Student: How does an antibody grip a site that mixes strand backbone, charged side chains and a hydrophobic patch beside a helix? That is the problem posed by the ribosomal processing cysteine protease Prp from Anaerofustis.

The target sequence is: MIDISIDIKSDFIETIKLSGHAESNEKGKDLICCSISTLTISLINALTEIAKANIKADISEGFTLIEVNEKDKDKRLKSDILTKSFMLSVKGIEEENPEFIKLNITEE

The starting antibody Fv, numbered sequentially along each chain, is: VH: QVQLQESGPGLVKPSQTLSLTCSFSGFSLDDEDIVVGWIRQPSGKGLEWLAHIYHDDSTDYNPSLKSRLTISKDTSKNQVSLKITSVTAADTAVYFCARGPIIGRSLDSWGQGTLVTVSS VL: DIQMTQSTSSLSASVGDRVTITCRASQSIYNSLNWYQQKPGKAVKLLIYWADDLESGVPSRFSGSGSGTDYTLTISSLQQEDFATYFCQQYIYDTLTFGQGTKLEIK

Predicted starting complex, target first:
């Protein structure tokens, strides 16, 4: 099971956490794990290279943290588009694969 | 009151196995949010990370040394151990154990270190 | 592997000076960077985590900044107790690497 937590503050995504361990018997390393990893790395690259945002990230085995705390309004808008696109994508994958992915969204 | 204390042999001959023990208090190896690891420092040189161990016995090793390193824990004794096989003079260093949160691996508590000399 | 480079191995300064120590990563590390202080005979001390967050109990004269590959540790007004060796350390992936250290010496 991959747990994805998304924290929203004042209508902007601030924090994305992914946690979960692939089972040693390969079930967590199939197309689902690959898709989530690709989306996550693509998001990090887009935030830094397209939005030019200064983010905090930890990309460890079984745990990924992305924190966006951008004060520049243009960069914040671009980052929000990118993070919401990521959220939309993982929602779609969760809906088709609820046994492998759980998405939790917290709003403040 | 987190405290860590390294113990080791002081002197080891080349080609032998170096064994180190970290004894600690103020936290538990069953804590899912904690990592414990080993770092070394040759005289007059920088810090080199060696290995980490997690609550579930999963491990991470420095890739350049991985074939020679084994980290293990004994939760009932509050101990973490490191073995380094086939030592040479290049393994002469002060050896530290340290702990920190899994998130960020910011090593917030370190032992005082123990010197190990590899010499004939 | 991600290499961490502290281009200055030794730096001389006087009490009261503003001191900046730099650290460069071989690739982007996204603020996954810690700073440590080491003094002879003392345990290594964590100063800064996540590039710019001050560890509890560390004086506010210490600060961190940076992004991408370039990071700095700043001491705003150097005190006698700040003469030590300073290390940066990255943790973006499953491995940790340290810079080689910058020794801060009294002028």
């Amino acid at each position: 099971m991959i747990d994805i937590s998304i924290d929203i503050k004042s209508d902007f995504i601030e924090t994305i956490k992914l946690s979960g361990h692939a089972e040693s018997n390969e079930k967590g390393k199939d197309l689902i794990c690959c898709s989530i990893s690709t989306l996550t790395i693509s998001l990090i690259n887009a935030l830094t290279e397209i939005a030019k945002a200064n983010i905090k990230a930890d990309i460890s085995e079984g745990f990924t943290l992305i924190e966006v705390n951008e004060k520049d309004k243009d960069k914040r808008l671009k980052s929000d588009i990118l993070t919401k696109s990521f959220m939309l994508s993982v929602k779609g994958i969760e809906e088709e694969n609820p046994e492998f992915i759980k998405l939790n969204i917290t709003e403040e | 009151q987190v405290q860590l204390q390294e113990s080791g042999p002081g002197l080891v001959k080349p080609s032998q196995t170096l064994s180190l023990t970290c004894s600690f208090s103020g936290f538990s190896l069953d804590d899912e949010d904690i990592v414990v690891g080993w770092i070394r420092q040759p005289s007059g040189k920088g810090l080199e990370w060696l290995a980490h161990i997690y609550h579930d016995d999963s491990t991470d090793y420095n890739p350049s040394l991985k074939s020679r390193l084994t980290i293990s824990k004994d939760t009932s004794k509050n101990q973490v151990s490191l073995k380094i096989t086939s030592v040479t003079a290049a393994d002469t260093a002060v050896y530290f154990c340290a702990r920190g949160p899994i998130i960020g691996r910011s090593l917030d508590s370190w032992g005082q270190g123990t010197l190990v000399t590899v010499s004939s | 592997d991600i290499q961490m480079t502290q281009s200055t191995s030794s730096l001389s300064a006087s009490v009261g000076d503003r001191v900046t120590i730099t650290c460069r990563a071989s690739q982007s590390i996204y603020n996954s960077l810690n700073w440590y202080q080491q003094k002879p005979g003392k345990a290594v001390k964590l100063l800064i985590y996540w590039a710019d967050d001050l560890e509890s109990g560390v004086p506010s004269r210490f600060s961190g900044s940076g992004s991408g590959t370039d990071y700095t540790l700043t001491i705003s007004s150097l005190q006698q107790e700040d003469f030590a060796t300073y290390f940066c350390q990255q943790y973006i992936y499953d491995t940790l690497t340290f810079g080689q250290g910058t020794k801060l010496e009294i002028k």

Tutor: Every structure and outcome here comes from computational prediction, with nothing measured. We compare each mutant with the reference, meaning the best design so far.

Student: Does light S32K sacrifice binding strength?

Tutor: Yes, predicted strength falls sharply. Light Ser32 hydrogen-bonds to the backbone of target Ala57, whereas the lysine mutant cannot be placed reliably on the target. There may be too little room for a long, charged side chain so near the strand.

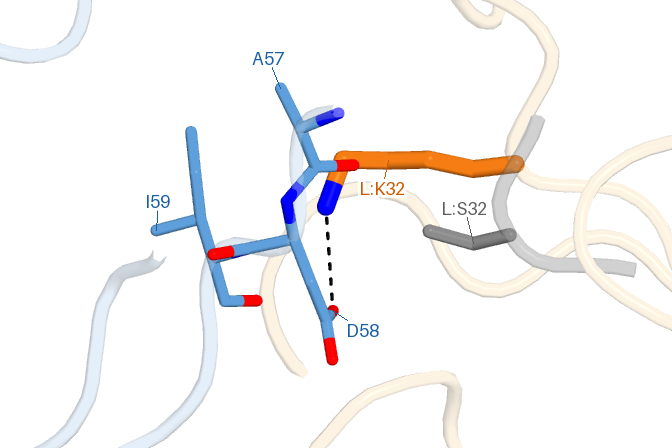
Light S32K near target Ala57, Asp58 and Ile59, with the old side chain gray, the new one orange and target residues blue. Throughout, dashed lines are the polar contacts of just the one model drawn; the text counts only contacts that most of the models share.

Student: Is light Y30W an improvement over the reference?

Tutor: No, it's a predicted step backward, so the start remains the reference. Light Tyr30 rests against target Ile44, Thr48, Ile55 and Ala57, pairing backbones with Ala57. The mutant's binding geometry is uncertain, but tryptophan's larger double ring may fit this patch poorly.

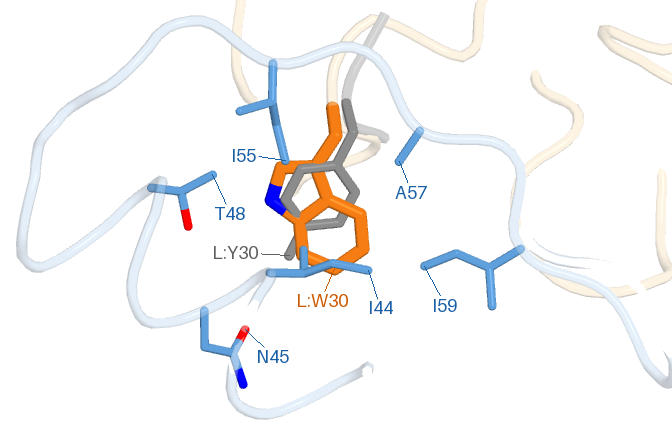
Light Y30W with target Ile44, Thr48, Ile55, Ala57 and Ile59.

Student: Is complex formation favoured or disfavoured by light I92Q?

Tutor: Strongly favoured in the prediction, and this mutant becomes the reference. Light Ile92 lies against target Ala57 and Ile59, pairing backbones with Ile59. Glutamine hydrogen-bonds to the backbone of both. Its amide can donate and accept hydrogen bonds, which probably suits an exposed strand better than a hydrocarbon does.

Nearby, light Tyr30 gains contact with target Ile59, and light Tyr93 pairs backbones with that same residue. Heavy Gly104 loses its hydrogen bond to target Asp58.

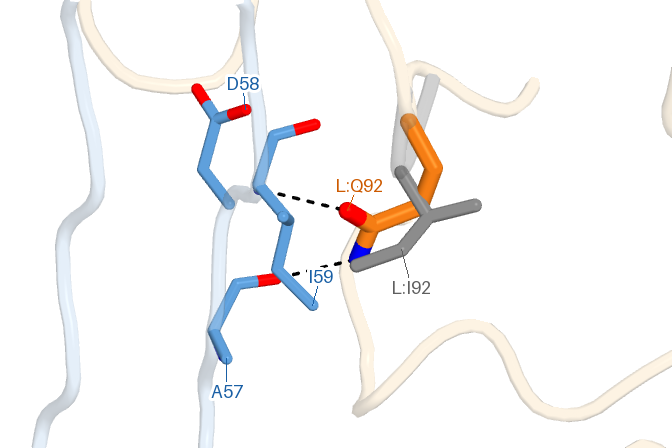
Light I92Q beside target Ala57, Asp58 and Ile59.

Student: Does light Y91F cost any binding strength?

Tutor: No, predicted strength improves, and the swap is carried forward. Both rings sit against target Asp58, so the contacts don't explain the gain. Perhaps the tyrosine hydroxyl gives up water without finding a good partner.

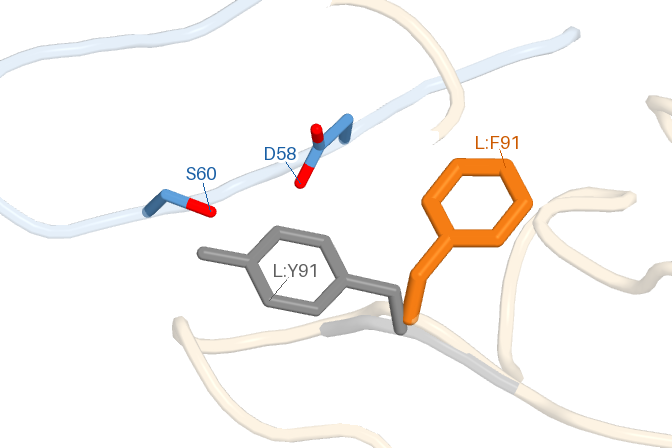
Light Y91F beside target Asp58 and Ser60.

Student: Does heavy T59S improve on the reference?

Tutor: No, it's predicted to be on par, and threonine stays. Neither side chain at this CDR-H2 position keeps a lasting contact with the target, which may be why losing a methyl group matters little.

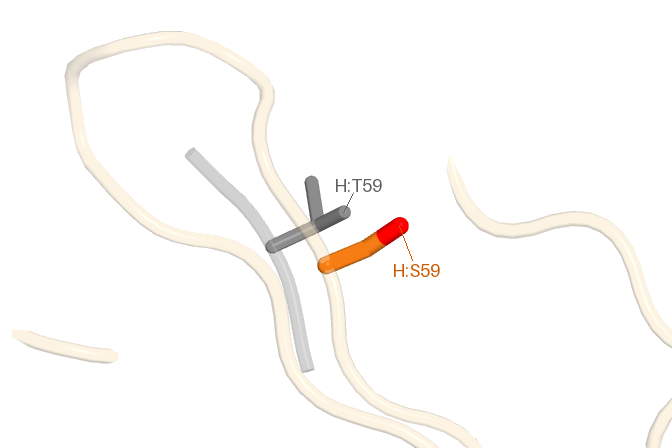
Heavy T59S, with no target residue close enough to draw.

Student: Does light W50Y favour or disfavour the complex?

Tutor: It disfavours the modelled complex. Light Trp50 spreads across target Lys56, Ala57, Asp58 and Leu65, while tyrosine reaches only Lys56. Light Ser32 picks up a hydrogen bond to the target Ala57 backbone, but that apparently cannot make up for the broad indole surface.

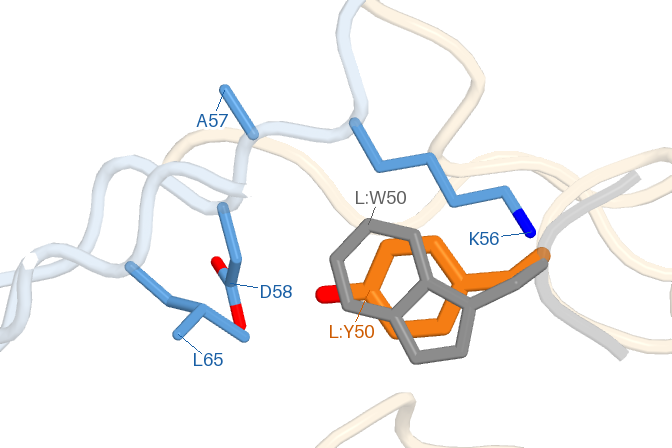
Light W50Y with target Lys56, Ala57, Asp58 and Leu65.

Student: Is strength sacrificed with heavy I103T/light Y30F?

Tutor: No, predicted strength is about the same, and the reference stands. Heavy Thr103 touches target Phe63 as isoleucine does. Light Phe30 keeps tyrosine's contacts with target Ile44, Thr48, Ile55, Ala57 and Ile59, including the backbone pairing. That suggests the ring matters more than its hydroxyl, although neither swap is tested alone.

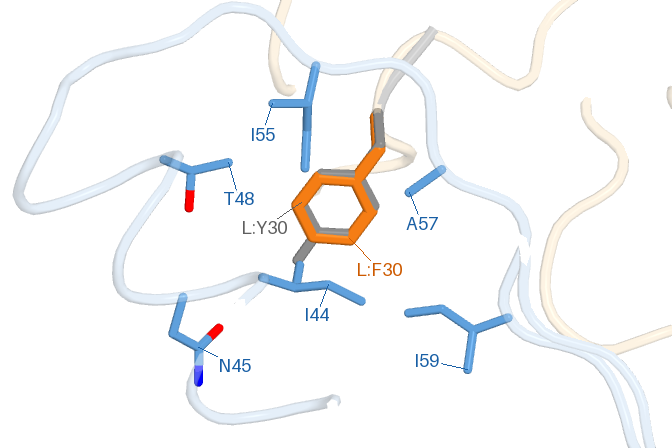
Light Y30F with target Ile44, Thr48, Ile55, Ala57 and Ile59.

Student: Is light Y30N/N31L an improvement?

Tutor: No, it's a large step backward in the prediction, with no dependable arrangement of the complex. Asparagine removes the light Tyr30 ring from the hydrophobic patch. Leucine removes the amide of light Asn31, a residue that hydrogen-bonds to target Asn54 and the Ile55 backbone while touching Lys56. Either loss could matter, and their effects can't be separated.

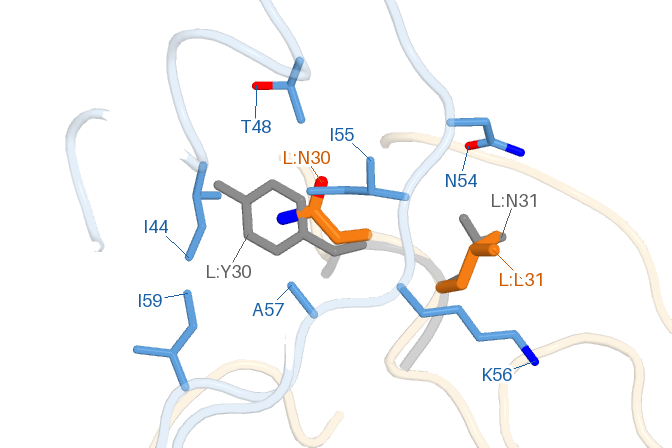
Light Y30N/N31L near target Ile44, Thr48, Asn54, Ile55, Lys56 and Ala57.

Student: Which way does light I29W/W50K shift complex formation?

Tutor: It is heavily disfavoured in the model, and the mutant's placement is unresolved. Light Ile29 only grazes target Ala57, so a bulky tryptophan might act by distorting CDR-L1. Light Lys50 would replace a broad ring with a positive charge near target Lys56. Both explanations are plausible, but neither is isolated here.

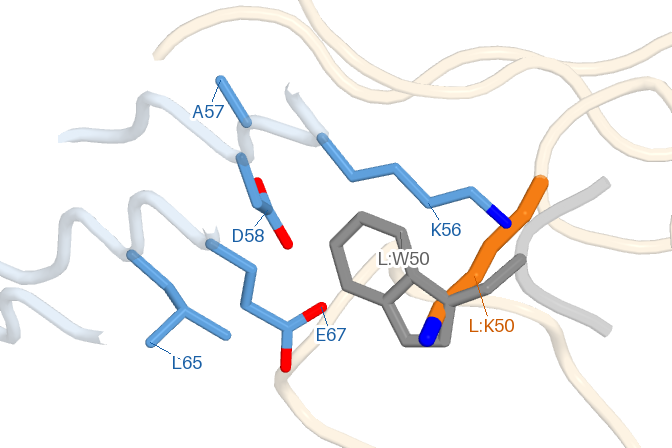
Light W50K with target Lys56, Ala57, Asp58, Leu65 and Glu67.

Student: Does light D94Y give up binding strength?

Tutor: Yes, predicted strength drops. Light Asp94 sits near target Glu61, so removing a like charge might seem helpful. Tyrosine still touches target Ser60 and Glu61 and bonds to the Glu61 backbone, but a backbone hydrogen bond to Ser60 disappears. Aspartate's compact shape may matter more than the repulsion.

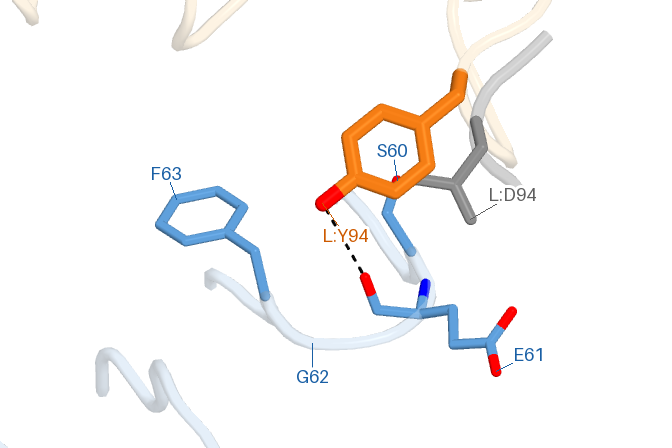
Light D94Y beside target Ser60, Glu61, Gly62 and Phe63.

Student: Is heavy Y54F a step up from the reference?

Tutor: No, the two are about level in the prediction, so the swap isn't kept. Neither ring engages the target consistently. Elsewhere, heavy Arg105 loses its hydrogen bond to target Ser60, apparently at little cost.

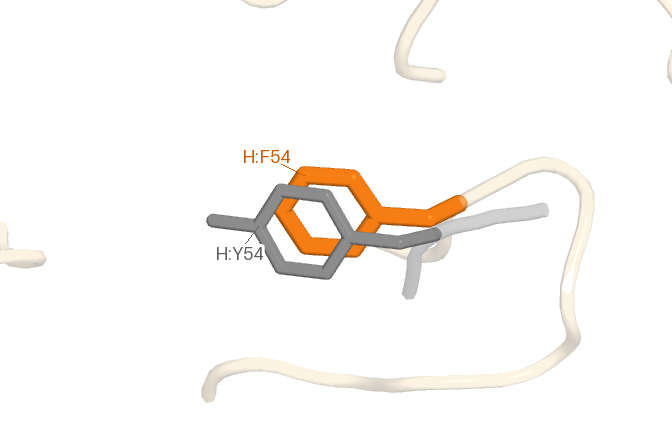
Heavy Y54F, with no target residue near enough to show.

Student: Is the complex favoured or disfavoured by light I29Y?

Tutor: Strongly disfavoured, according to the prediction. Light Ile29 hardly meets the target, and the mutant has no trustworthy docked structure, so contacts don't explain this. Isoleucine may support the loop that presents light Tyr30 and Asn31. A large ring could disturb that support, which would also fit the mutant containing light I29W.

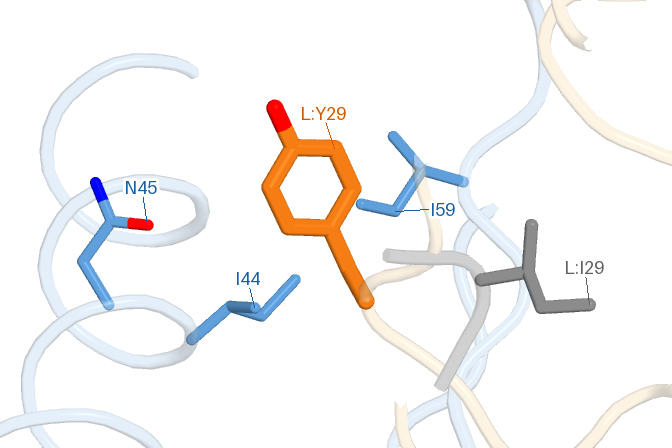
Light I29Y laid onto the reference's pose, with target Ile44, Asn45 and Ile59.

Student: Does heavy D60Y/light S32A sacrifice strength?

Tutor: No, computed strength improves, and both swaps enter the reference. Heavy Asp60 has no persistent target contact, while tyrosine just brushes target Glu61. Light Ser32 by now only skims target Ala57, as does alanine. Removing an acid near target Glu61 could help, as could dropping an underused hydroxyl, but such faint contacts give neither swap the credit.

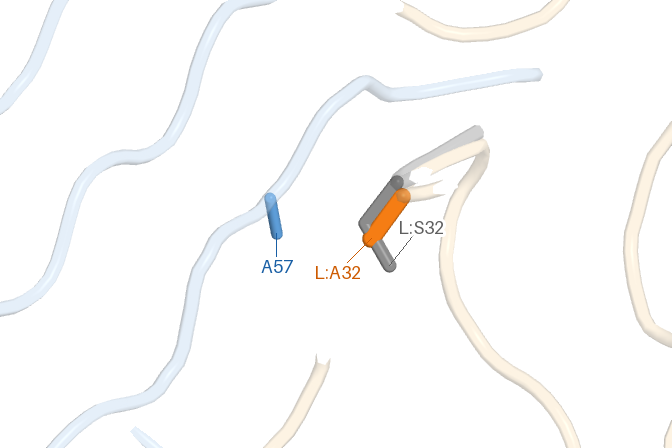
Light S32A beside target Ala57.

Student: Is heavy Y60V/light N31E better than that reference?

Tutor: No, it's a predicted step backward. Heavy Val60 loses the faint touch on target Glu61. Light Glu31 still leans on target Lys56 but lacks asparagine's hydrogen bonds to Asn54 and the Ile55 backbone. Light Gly66, in the framework, also loses its backbone bond to target Asn54. Glutamate's carboxylate cannot donate hydrogen bonds, which may explain the loss, though the heavy swap could contribute.

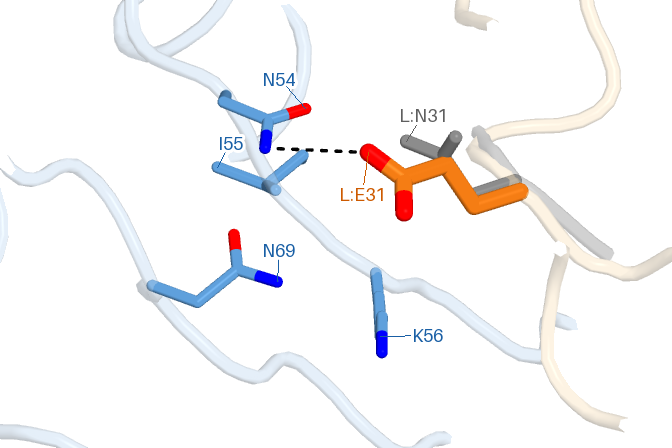
Light N31E with target Asn54, Ile55, Lys56 and Asn69.

Student: Does light Y30I favour or disfavour complex formation?

Tutor: It greatly disfavours it in the model. Light Ile30 keeps the backbone pairing and the contacts with target Thr48, Ile55 and Ala57, and adds Lys56, but no longer reaches Ile44 or Ile59. Light Asn31 loses contact with target Lys56, and light Gly66 its bond to target Asn54.

Heavy Ile102, Ile103 and Gly104 gain contacts with target Phe63, Leu65 and Asp58 respectively, without making up the difference. Hydrophobicity alone seems insufficient without a ring's reach.

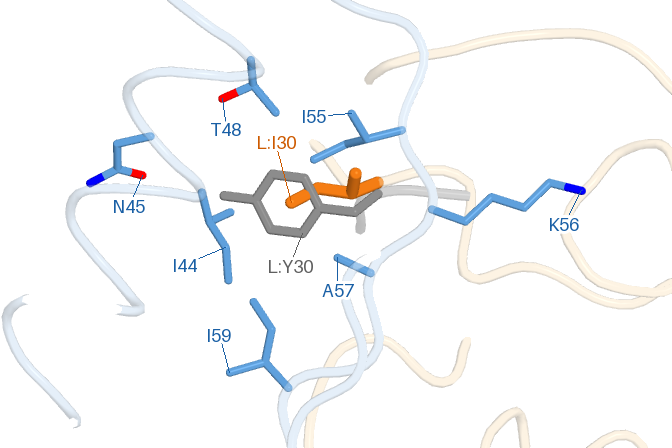
Light Y30I with target Ile44, Thr48, Ile55, Lys56, Ala57 and Ile59.

Student: Which design ranks best overall?

Tutor: The one carrying heavy D60Y and light S32A/Y91F/I92Q. Its predicted binding is far better than the start's, and its interface is modelled with confidence.

Its sequence is: VH: QVQLQESGPGLVKPSQTLSLTCSFSGFSLDDEDIVVGWIRQPSGKGLEWLAHIYHDDSTYYNPSLKSRLTISKDTSKNQVSLKITSVTAADTAVYFCARGPIIGRSLDSWGQGTLVTVSS VL: DIQMTQSTSSLSASVGDRVTITCRASQSIYNALNWYQQKPGKAVKLLIYWADDLESGVPSRFSGSGSGTDYTLTISSLQQEDFATYFCQQFQYDTLTFGQGTKLEIK

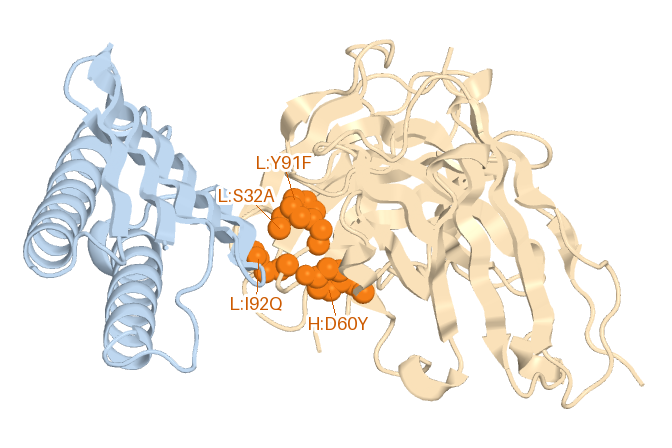
The whole final complex, with the target pale blue, the binder pale orange and side chains that differ from the start as orange spheres.

Student: What does this target want from a binder?

Tutor: The predictions favour a light chain that hydrogen-bonds along the target's backbone, with Gln92 meeting target Ala57 and Ile59, Tyr93 pairing with target Ile59, and Asn31 engaging target Ile55 as well as Asn54. They also favour well-sized rings: tyrosine, or probably phenylalanine, at light 30 to span the hydrophobic patch, tryptophan at light 50 and phenylalanine at light 91.

Around these, light Asp52 and Asp53 form salt bridges with target Lys56, and heavy Arg105 with target Asp58, though no swap tests them. The predictions support keeping light 32 small, light 29 as isoleucine and light 94 as aspartate. They argue against large rings at light 29, lysine at light 32, tyrosine at light 50 or 94, and either enlarging or removing the ring at light 30.